Biochemist: The target is bacteriohemerythrin from Desulfocurvus: MPRIEWNDSLKLGVAKLDKQHEKLVGLMNDLFDACTQGRGADVVEEAIFEAHDYIDYHFTSEQRLMEEYEYPDLGEHVDEHDDYIVQAADDFAVLREGAGDEAREVLERLTGWWVEHIGGPDRGLADFLRAQGLK

The starting nanobody, numbered sequentially along its chain, is: QVKLEESGGGLVQAGGSLRLSCAASGSRFLFKSMGWFRQAPGKEREFVADIRRIAGFTYYADSVKGRFTIYRDNYKNTVYLQMNSLKPEDTAVYYCNAVEGGDDPEYWGQGTQVTVSS

Folding the sequences together gives this model.
């Protein structure tokens, strides 16, 4: 799924996470559009920069929440973030080198990860945070 | 505790090459960026190169563009600086730098000497 439809099924009930996830989905969709609409290398580069910068911000913000609330599964959650970072470095490099036959597969990997991560590990985190009283 | 260990410095003839390495340990998280600064005797420490963890964006000082290449192994939390076409002006102590992310502190290595003779 290269474009993500933002809707209530992705909301986790923690305002900070929901706001950041909505922004992330928007940036992932902007990246997909930049790569598929023939906008030129400068537009693709800007979309990649904005996405990578916000991903970094979001992972840092989420990890600080897990530390603050002593989330029991912090280690596994951070491992998933790190795994994404390692794969995404290669995938972004492919996109920055220009649209080739691999662009669709790469975009699907970069963007599709978020639906699964939000609905799984991040939902687990949000459930824990709500139990601690965070809204 | 975060520790940065540089290696790969040494004496080389002008026109030669060296590869610096900096291995990071003690961090729970991958560093947002890792890079290199250098300081020649009697001069200010100056930026050399930097690389981001996610999309591999690289930044270079004008004085090293085209001659130096920075790259990173996120699995090992290690950054490398390939230095080609070295000049006597590149002689300096090279310091590894790492930034953890957000408002988190930055870290510095103890430095490795690079000496380029004519």
């Amino acid at each position: 799924m290269p474009r993500i439809e933002w809707n209530d099924s992705l909301k986790l009930g923690v305002a900070k996470l929901d706001k950041q996830h909505e922004k992330l989905v928007g940036l992932m969709n902007d990246l997909f559009d930049a790569c598929t609409q023939g906008r030129g290398a400068d537009v693709v580069e800007e979309a990649i920069f904005e996405a990578h910068d916000y991903i970094d911000y979001h992972f840092t913000s989420e990890q600080r929440l897990m530390e603050e609330y002593e989330y029991p599964d912090l280690g596994e959650h951070v491992d998933e973030h790190d795994d994404y970072i390692v794969q995404a470095a290669d995938d972004f490099a492919v996109l920055r080198e220009g649209a080739g036959d691999e662009a669709r597969e790469v975009l699907e990997r970069l963007t599709g990860w978020w639906v699964e991560h939000i609905g799984g590990p991040d939902r687990g985190l949000a459930d824990f945070l709500r139990a601690q009283g965070l809204k | 505790q975060v520790k940065l260990e540089e290696s790969g410095g040494g004496l080389v003839q002008a026109g030669g090459s060296l590869r610096l390495s900096c291995a990071a340990s003690g961090s729970r998280f991958l560093f947002k960026s890792m890079g290199w600064f250098r300081q020649a005797p009697g001069k200010e420490r100056e930026f050399v190169a930097d690389i981001r963890r996610i999309a591999g964006f690289t930044y270079y000082a004008d004085s090293v563009k085209g001659r130096f290449t920075i790259y990173r192994d996120n699995y090992k939390n290690t950054v490398y600086l390939q230095m080609n076409s070295l000049k006597p002006e590149d002689t300096a102590v090279y310091y590894c730098n790492a930034v953890e992310g957000g408002d988190d502190p930055e870290y510095w290595g103890q430095g490795t000497q690079v000496t380029v003779s004519s």

Structural biologist: Every structure and binding outcome here is a computer prediction, not a measurement.

Biochemist: The binder's Phe29, in CDR1, rests against the target's Gln63, Glu67 and Val78. Is binding better after Phe29→Trp, or not?

Structural biologist: Not better; it is predicted to be about the same. Tryptophan meets the same residues, so the larger ring seems to add nothing here. The parent sequence, our best so far, keeps phenylalanine.

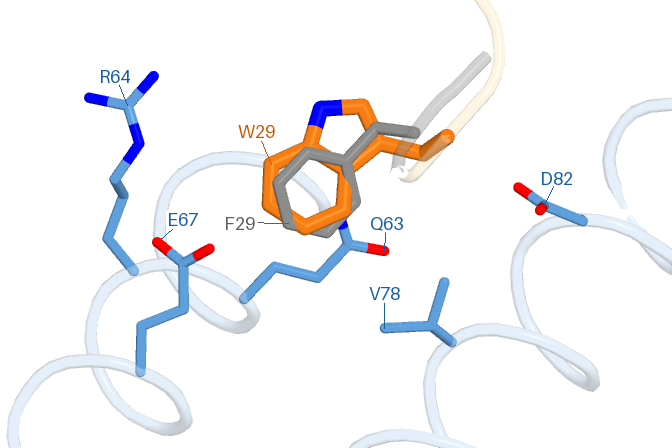
Phe29→Trp beside the target's Gln63, Glu67 and Val78, with the old side chain gray, the new one orange and target residues blue. In every panel, a dashed line is a polar contact in that particular model; some don't hold up in repeat predictions, and the text doesn't count them.

Biochemist: In CDR2, Arg53 forms a salt bridge with the target's Asp56 and leans on its Ile85. Would Arg53→Trp disrupt binding?

Structural biologist: Yes, predicted binding suffers. The variant has no reliable docked arrangement, so its contacts are unknown. Losing the charge pair or adding a rigid, bulky ring could be responsible. Arg53 stays.

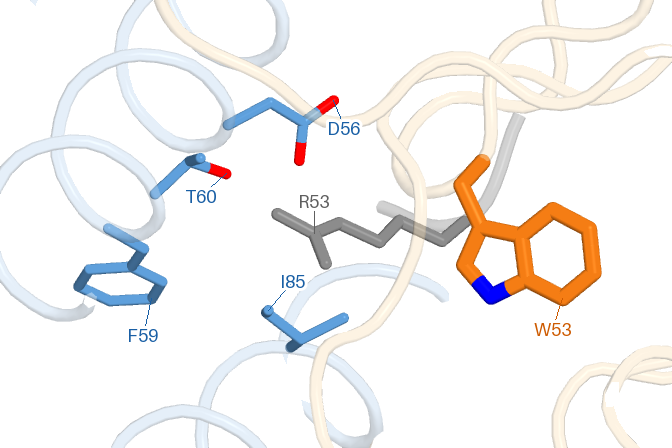
Arg53→Trp with the target's Asp56, Phe59, Thr60 and Ile85.

Biochemist: Gly101, in CDR3, only grazes the target's Thr60. Might the Gly101→Arg variant be expected to bind more poorly?

Structural biologist: No; it should bind far better, and it becomes the parent sequence. Arginine hydrogen-bonds to the target's Gln63 and forms a salt bridge with Glu67, despite the like charge of nearby Arg64. Meanwhile the binder's Arg28 leaves Glu67 to pair with the target's Asp79, touch Val78 and hydrogen-bond to the Gly75 backbone. The gain probably reflects both the new side chain and this rearrangement.

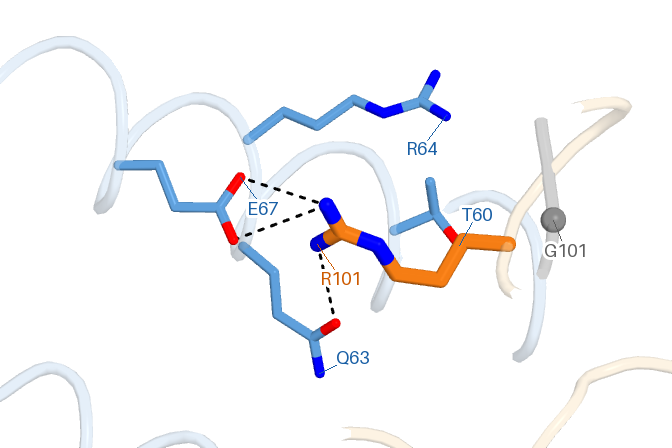
Gly101→Arg with the target's Thr60, Gln63, Arg64 and Glu67.

Biochemist: Phe57, in CDR2, nestles among the target's Glu45, Ile48, Phe49, His52 and Arg96. Suppose I introduce Phe57→Leu. What happens to binding?

Structural biologist: Predicted binding decreases. Leucine reaches only Phe49 and His52. The binder's Arg52 gains contact with the target's His52, and its Ile54 a backbone hydrogen bond with Ala89, but these apparently cannot make up for a broad, flat ring. Phe57 stays.

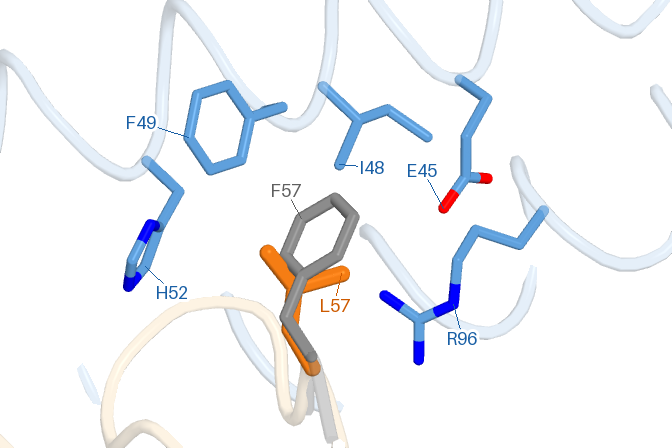
Phe57→Leu with the target's Glu45, Ile48, Phe49, His52 and Arg96.

Biochemist: The binder's Arg101 engages the target's Gln63 and Glu67 but sits close to its Arg64. Is binding enhanced by Arg101→Gln?

Structural biologist: No, it is diminished in the prediction. Glutamine hydrogen-bonds to Arg64 but gives up Gln63 and Glu67, and the binder's Arg28 loses its hold on Gly75, Val78 and Asp79. Relieving the repulsion seems worth less than the salt bridge, so arginine remains.

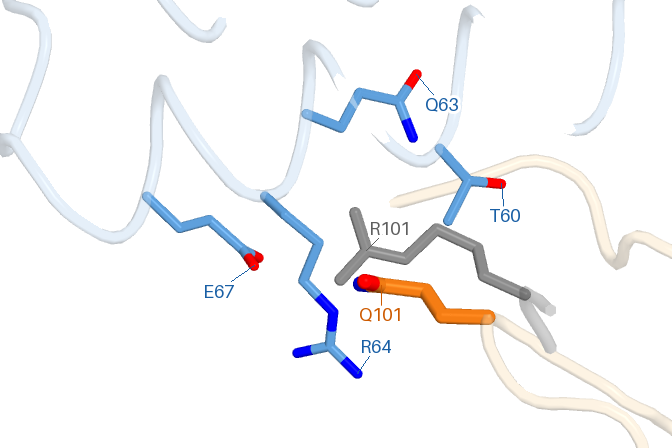
Arg101→Gln with the target's Thr60, Gln63, Arg64 and Glu67.

Biochemist: Tyr59, in CDR2, just brushes the target's Phe49. Does Tyr59→Gly do anything to binding at all?

Structural biologist: Not really; it is computed to be neutral. Glycine makes no lasting contact, which suggests that tyrosine contributes little. The parent sequence is unchanged.

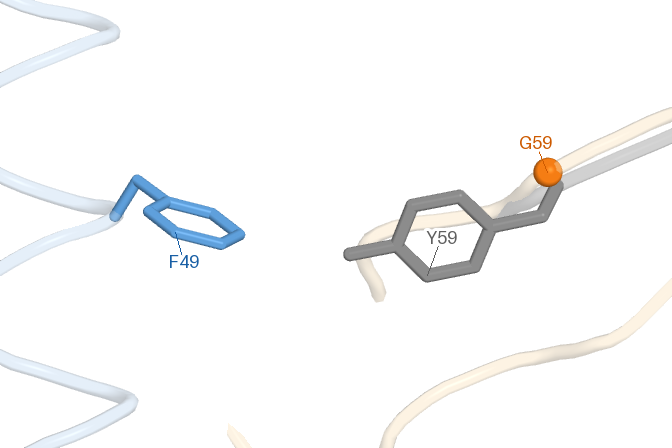
Tyr59→Gly with the target's Phe49.

Biochemist: What about a charge in place of that light touch on Phe49? Is binding better after Tyr59→Glu, or not?

Structural biologist: Not better; predicted binding is essentially unchanged. Glutamate finds no stable partner on the target and presumably stays in water, where its charge costs little. This edit is not kept either.

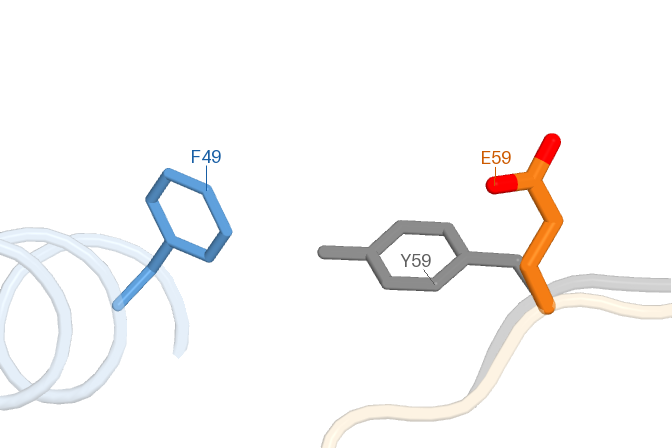
Tyr59→Glu with the target's Phe49.

Biochemist: Back to Arg101 and its bonds to the target's Gln63 and Glu67. Would Arg101→Thr disrupt binding?

Structural biologist: Yes, modelled binding is weaker. Threonine touches the target's Thr60 and hydrogen-bonds to Arg64, and the binder's Arg52 picks up contact with His52. But as with glutamine, the Gln63 and Glu67 bonds vanish, along with Arg28's links to Gly75, Val78 and Asp79. Length and positive charge both seem useful, and Arg101 stays.

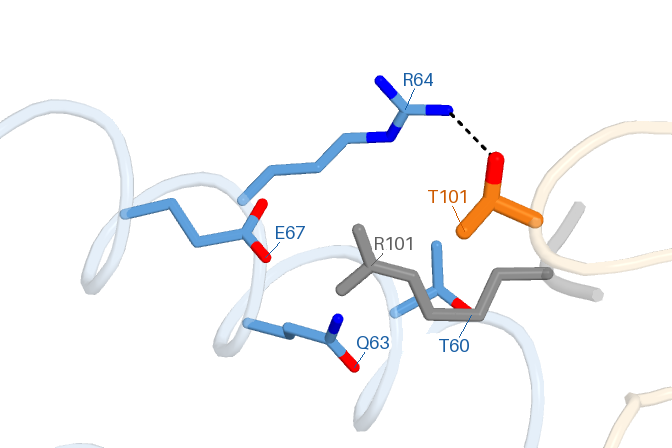
Arg101→Thr with the target's Thr60, Gln63, Arg64 and Glu67.

Biochemist: Phe57 lies against the target's Glu45, Ile48, Phe49, His52 and Arg96. Might the Phe57→Tyr variant be expected to bind more poorly?

Structural biologist: Yes, poorer binding is expected, so phenylalanine stays. Tyrosine keeps most of the packing and adds hydrogen bonds to Glu45 and the Phe49 backbone. However, it loses Arg96, and the binder's Arg101 no longer bonds to Gln63. Accommodating the hydroxyl may shift the binder slightly; extra hydrogen bonds need not be a net gain.

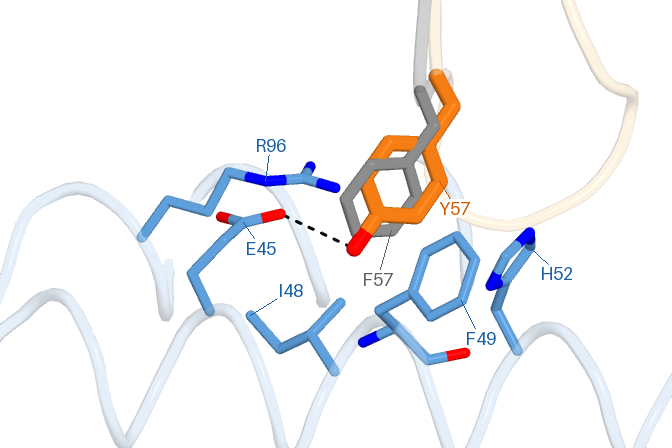
Phe57→Tyr with the target's Glu45, Ile48, Phe49, His52 and Arg96.

Biochemist: Asp104, in CDR3, makes a salt bridge with the target's Arg64. If I introduce Asp104→Asn, what happens to binding?

Structural biologist: It is predicted to decrease. Asparagine has no persistent target contact, and the bond from the binder's Arg101 to Gln63 goes too. Since the shape is nearly the same, the negative charge is probably what matters, perhaps also offsetting Arg64 beside Arg101. Asp104 is retained.

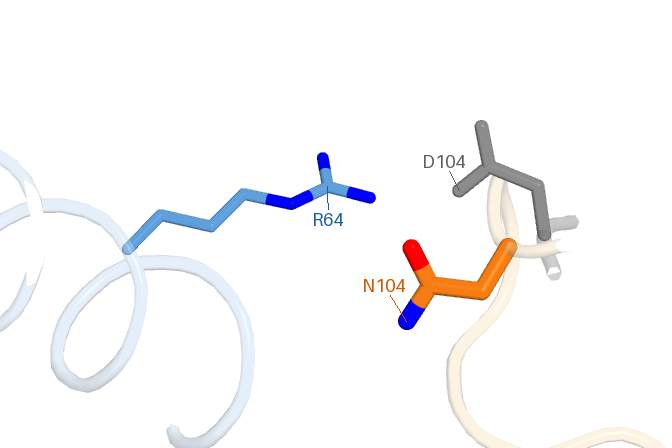
Asp104→Asn with the target's Arg64.

Biochemist: Take Phe57 again, in its site between the target's Glu45, Ile48, Phe49, His52 and Arg96. Is binding enhanced by Phe57→Asn?

Structural biologist: No, predicted binding is greatly diminished, and no dependable model of the complex emerges. A small polar amide probably cannot cover the surface that the ring buries. The parent sequence stands.

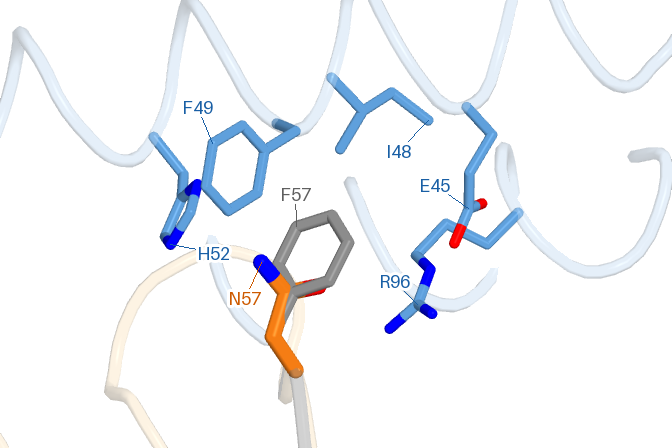
Phe57→Asn, laid onto the parent sequence's pose, with the target's Glu45, Ile48, Phe49, His52 and Arg96.

Biochemist: Tyr59 still only skims the target's Phe49. Does Tyr59→Trp do anything to binding at all?

Structural biologist: Yes, it strengthens predicted binding and joins the parent sequence. Tryptophan packs properly against Phe49, its larger ring apparently spanning a gap that tyrosine hardly bridges. So a position that tolerates losing its side chain can still offer a gain.

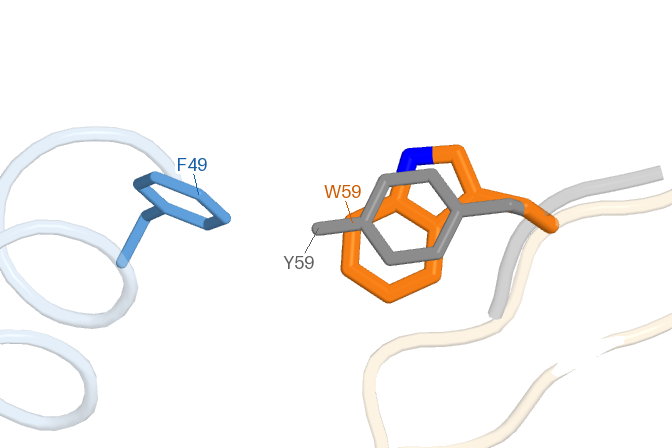
Tyr59→Trp with the target's Phe49.

Biochemist: In this parent sequence, Phe29 touches the target's Gln63 and Val78. Is binding better after Phe29→Trp now, or not?

Structural biologist: Not better. This time it is predicted to be worse, and is set aside. Tryptophan adds contact with Glu67, but hydrogen bonds disappear from the binder's Arg28 to the Gly75 backbone and from its Arg101 to Gln63. Both arose with Gly101→Arg, so the bulky ring may be disturbing an arrangement that the starting design lacks.

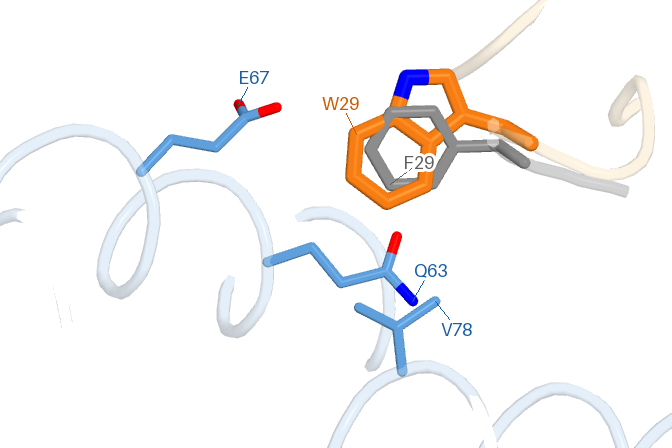
Phe29→Trp with the target's Gln63, Glu67 and Val78.

Biochemist: With the same Phe29 ring on Gln63 and Val78, would Phe29→Pro disrupt binding?

Structural biologist: Yes, the prediction is for weaker binding. Proline makes no sustained contact, and the same Arg28 and Arg101 hydrogen bonds go. The binder's Leu30 trades the target's Ile85 for Thr60 and Gln63, while framework Tyr75 gains a hydrogen bond to the target's Asp83. Proline likely reshapes the loop as well as removing the aromatic surface. It is not kept.

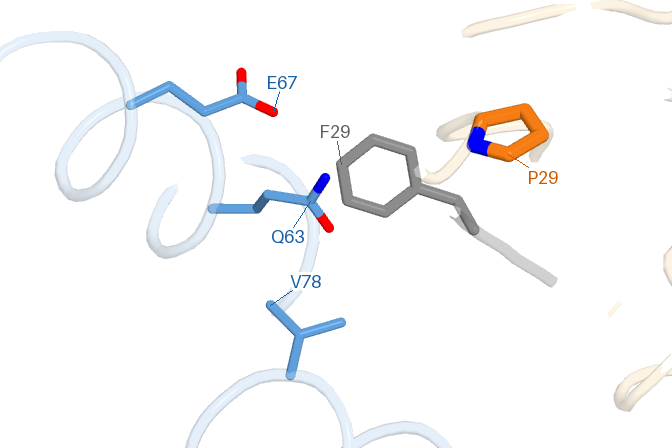
Phe29→Pro with the target's Gln63, Glu67 and Val78.

Biochemist: Again starting from Phe29 against Gln63 and Val78, might the Phe29→Tyr variant be expected to bind more poorly?

Structural biologist: No; it should bind better, and it becomes the parent sequence. Tyrosine preserves those contacts, and both touches and hydrogen-bonds to the target's Glu67. It seems to offer the carboxylate a donor without tryptophan's bulk, and the neighboring contacts survive.

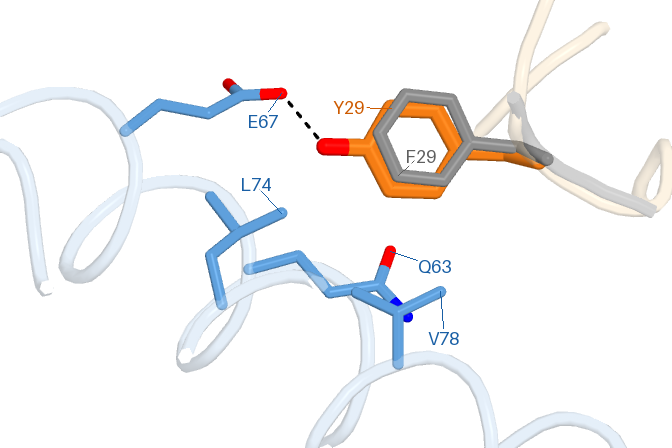
Phe29→Tyr with the target's Gln63, Glu67, Leu74 and Val78.

Biochemist: Ile54, in CDR2, fits against the target's His52, Ile55, Asp56 and Ile85. Say I introduce Ile54→Leu. What happens to binding?

Structural biologist: Computed binding decreases. Leucine keeps His52, Ile55 and Ile85 and reaches Ala88 and Phe92, but leaves Asp56, as does the binder's Lys32. The contacts don't clearly explain the drop, though isoleucine's branching near the backbone may fit better. Ile54 stays.

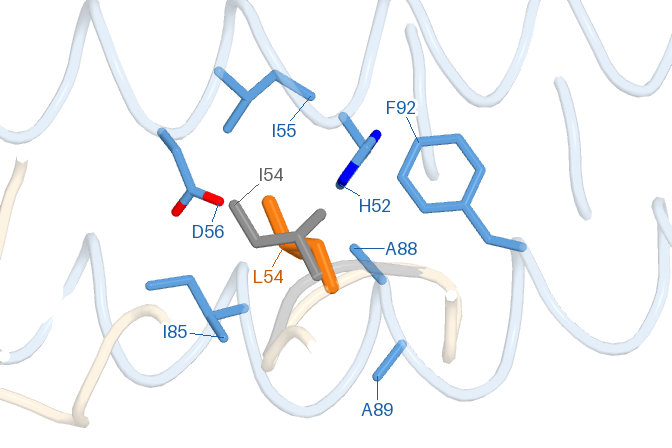
Ile54→Leu with the target's His52, Ile55, Asp56, Ile85, Ala88, Ala89 and Phe92.

Biochemist: The target residues touching Phe57 include the acidic Glu45, as well as Ile48, Phe49, His52 and Arg96. Is binding enhanced by Phe57→Arg?

Structural biologist: No, it is sharply diminished in the model, and the edit is dropped. Arginine touches only Phe49 and forms no salt bridge. The binder's Trp59 loses Phe49, its Lys32 loses Asp56, and its Arg52 no longer hydrogen-bonds to His52. New contacts from Ala55 to the target's Phe49 and from the Ile54 backbone to Ala89 do not compensate. A flexible cation probably suits neither this largely nonpolar site nor the neighboring Arg96.

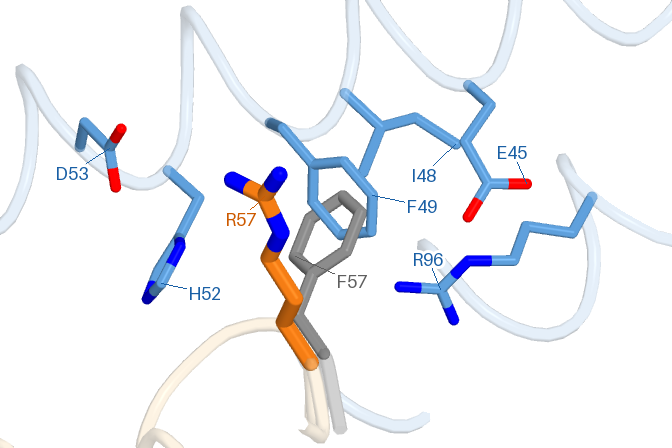
Phe57→Arg with the target's Glu45, Ile48, Phe49, His52, Asp53 and Arg96.

Biochemist: Which design is best overall?

Structural biologist: The one carrying Gly101→Arg, Tyr59→Trp and Phe29→Tyr. It has a confidently modelled interface and is predicted to bind far better than the starting design: QVKLEESGGGLVQAGGSLRLSCAASGSRYLFKSMGWFRQAPGKEREFVADIRRIAGFTWYADSVKGRFTIYRDNYKNTVYLQMNSLKPEDTAVYYCNAVERGDDPEYWGQGTQVTVSS

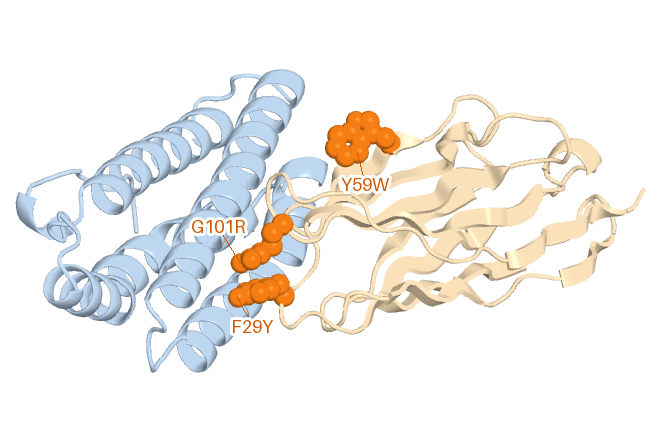
The final complex, with the target pale blue, the binder pale orange and side chains that differ from the start as orange spheres.

Biochemist: So what does this target want from a binder?

Structural biologist: The predictions favor CDR2 covering a largely nonpolar patch on the target's helices. Phenylalanine at binder position 57 lies over Ile48, Phe49 and His52, tryptophan at 59 adds packing on Phe49, and isoleucine at 54 fits against Ile55 and Ile85. Arginine is preferred to tryptophan at 53.

At the polar patch formed by the target's Gln63, Arg64 and Glu67, they favor complementary charges and hydrogen bonds. That means a long, positive arginine at binder position 101 and tyrosine at 29, both reaching Glu67, with a negative aspartate at 104 facing Arg64.

They argue against small or charged residues at 57, and even leucine or tyrosine there. Also disfavored are shorter neutral side chains at 101, loss of the charge at 104, leucine at 54, and proline at 29, as is tryptophan at 29 with Arg101 and Trp59 in place. A new contact looks most useful when it leaves the surrounding ones intact.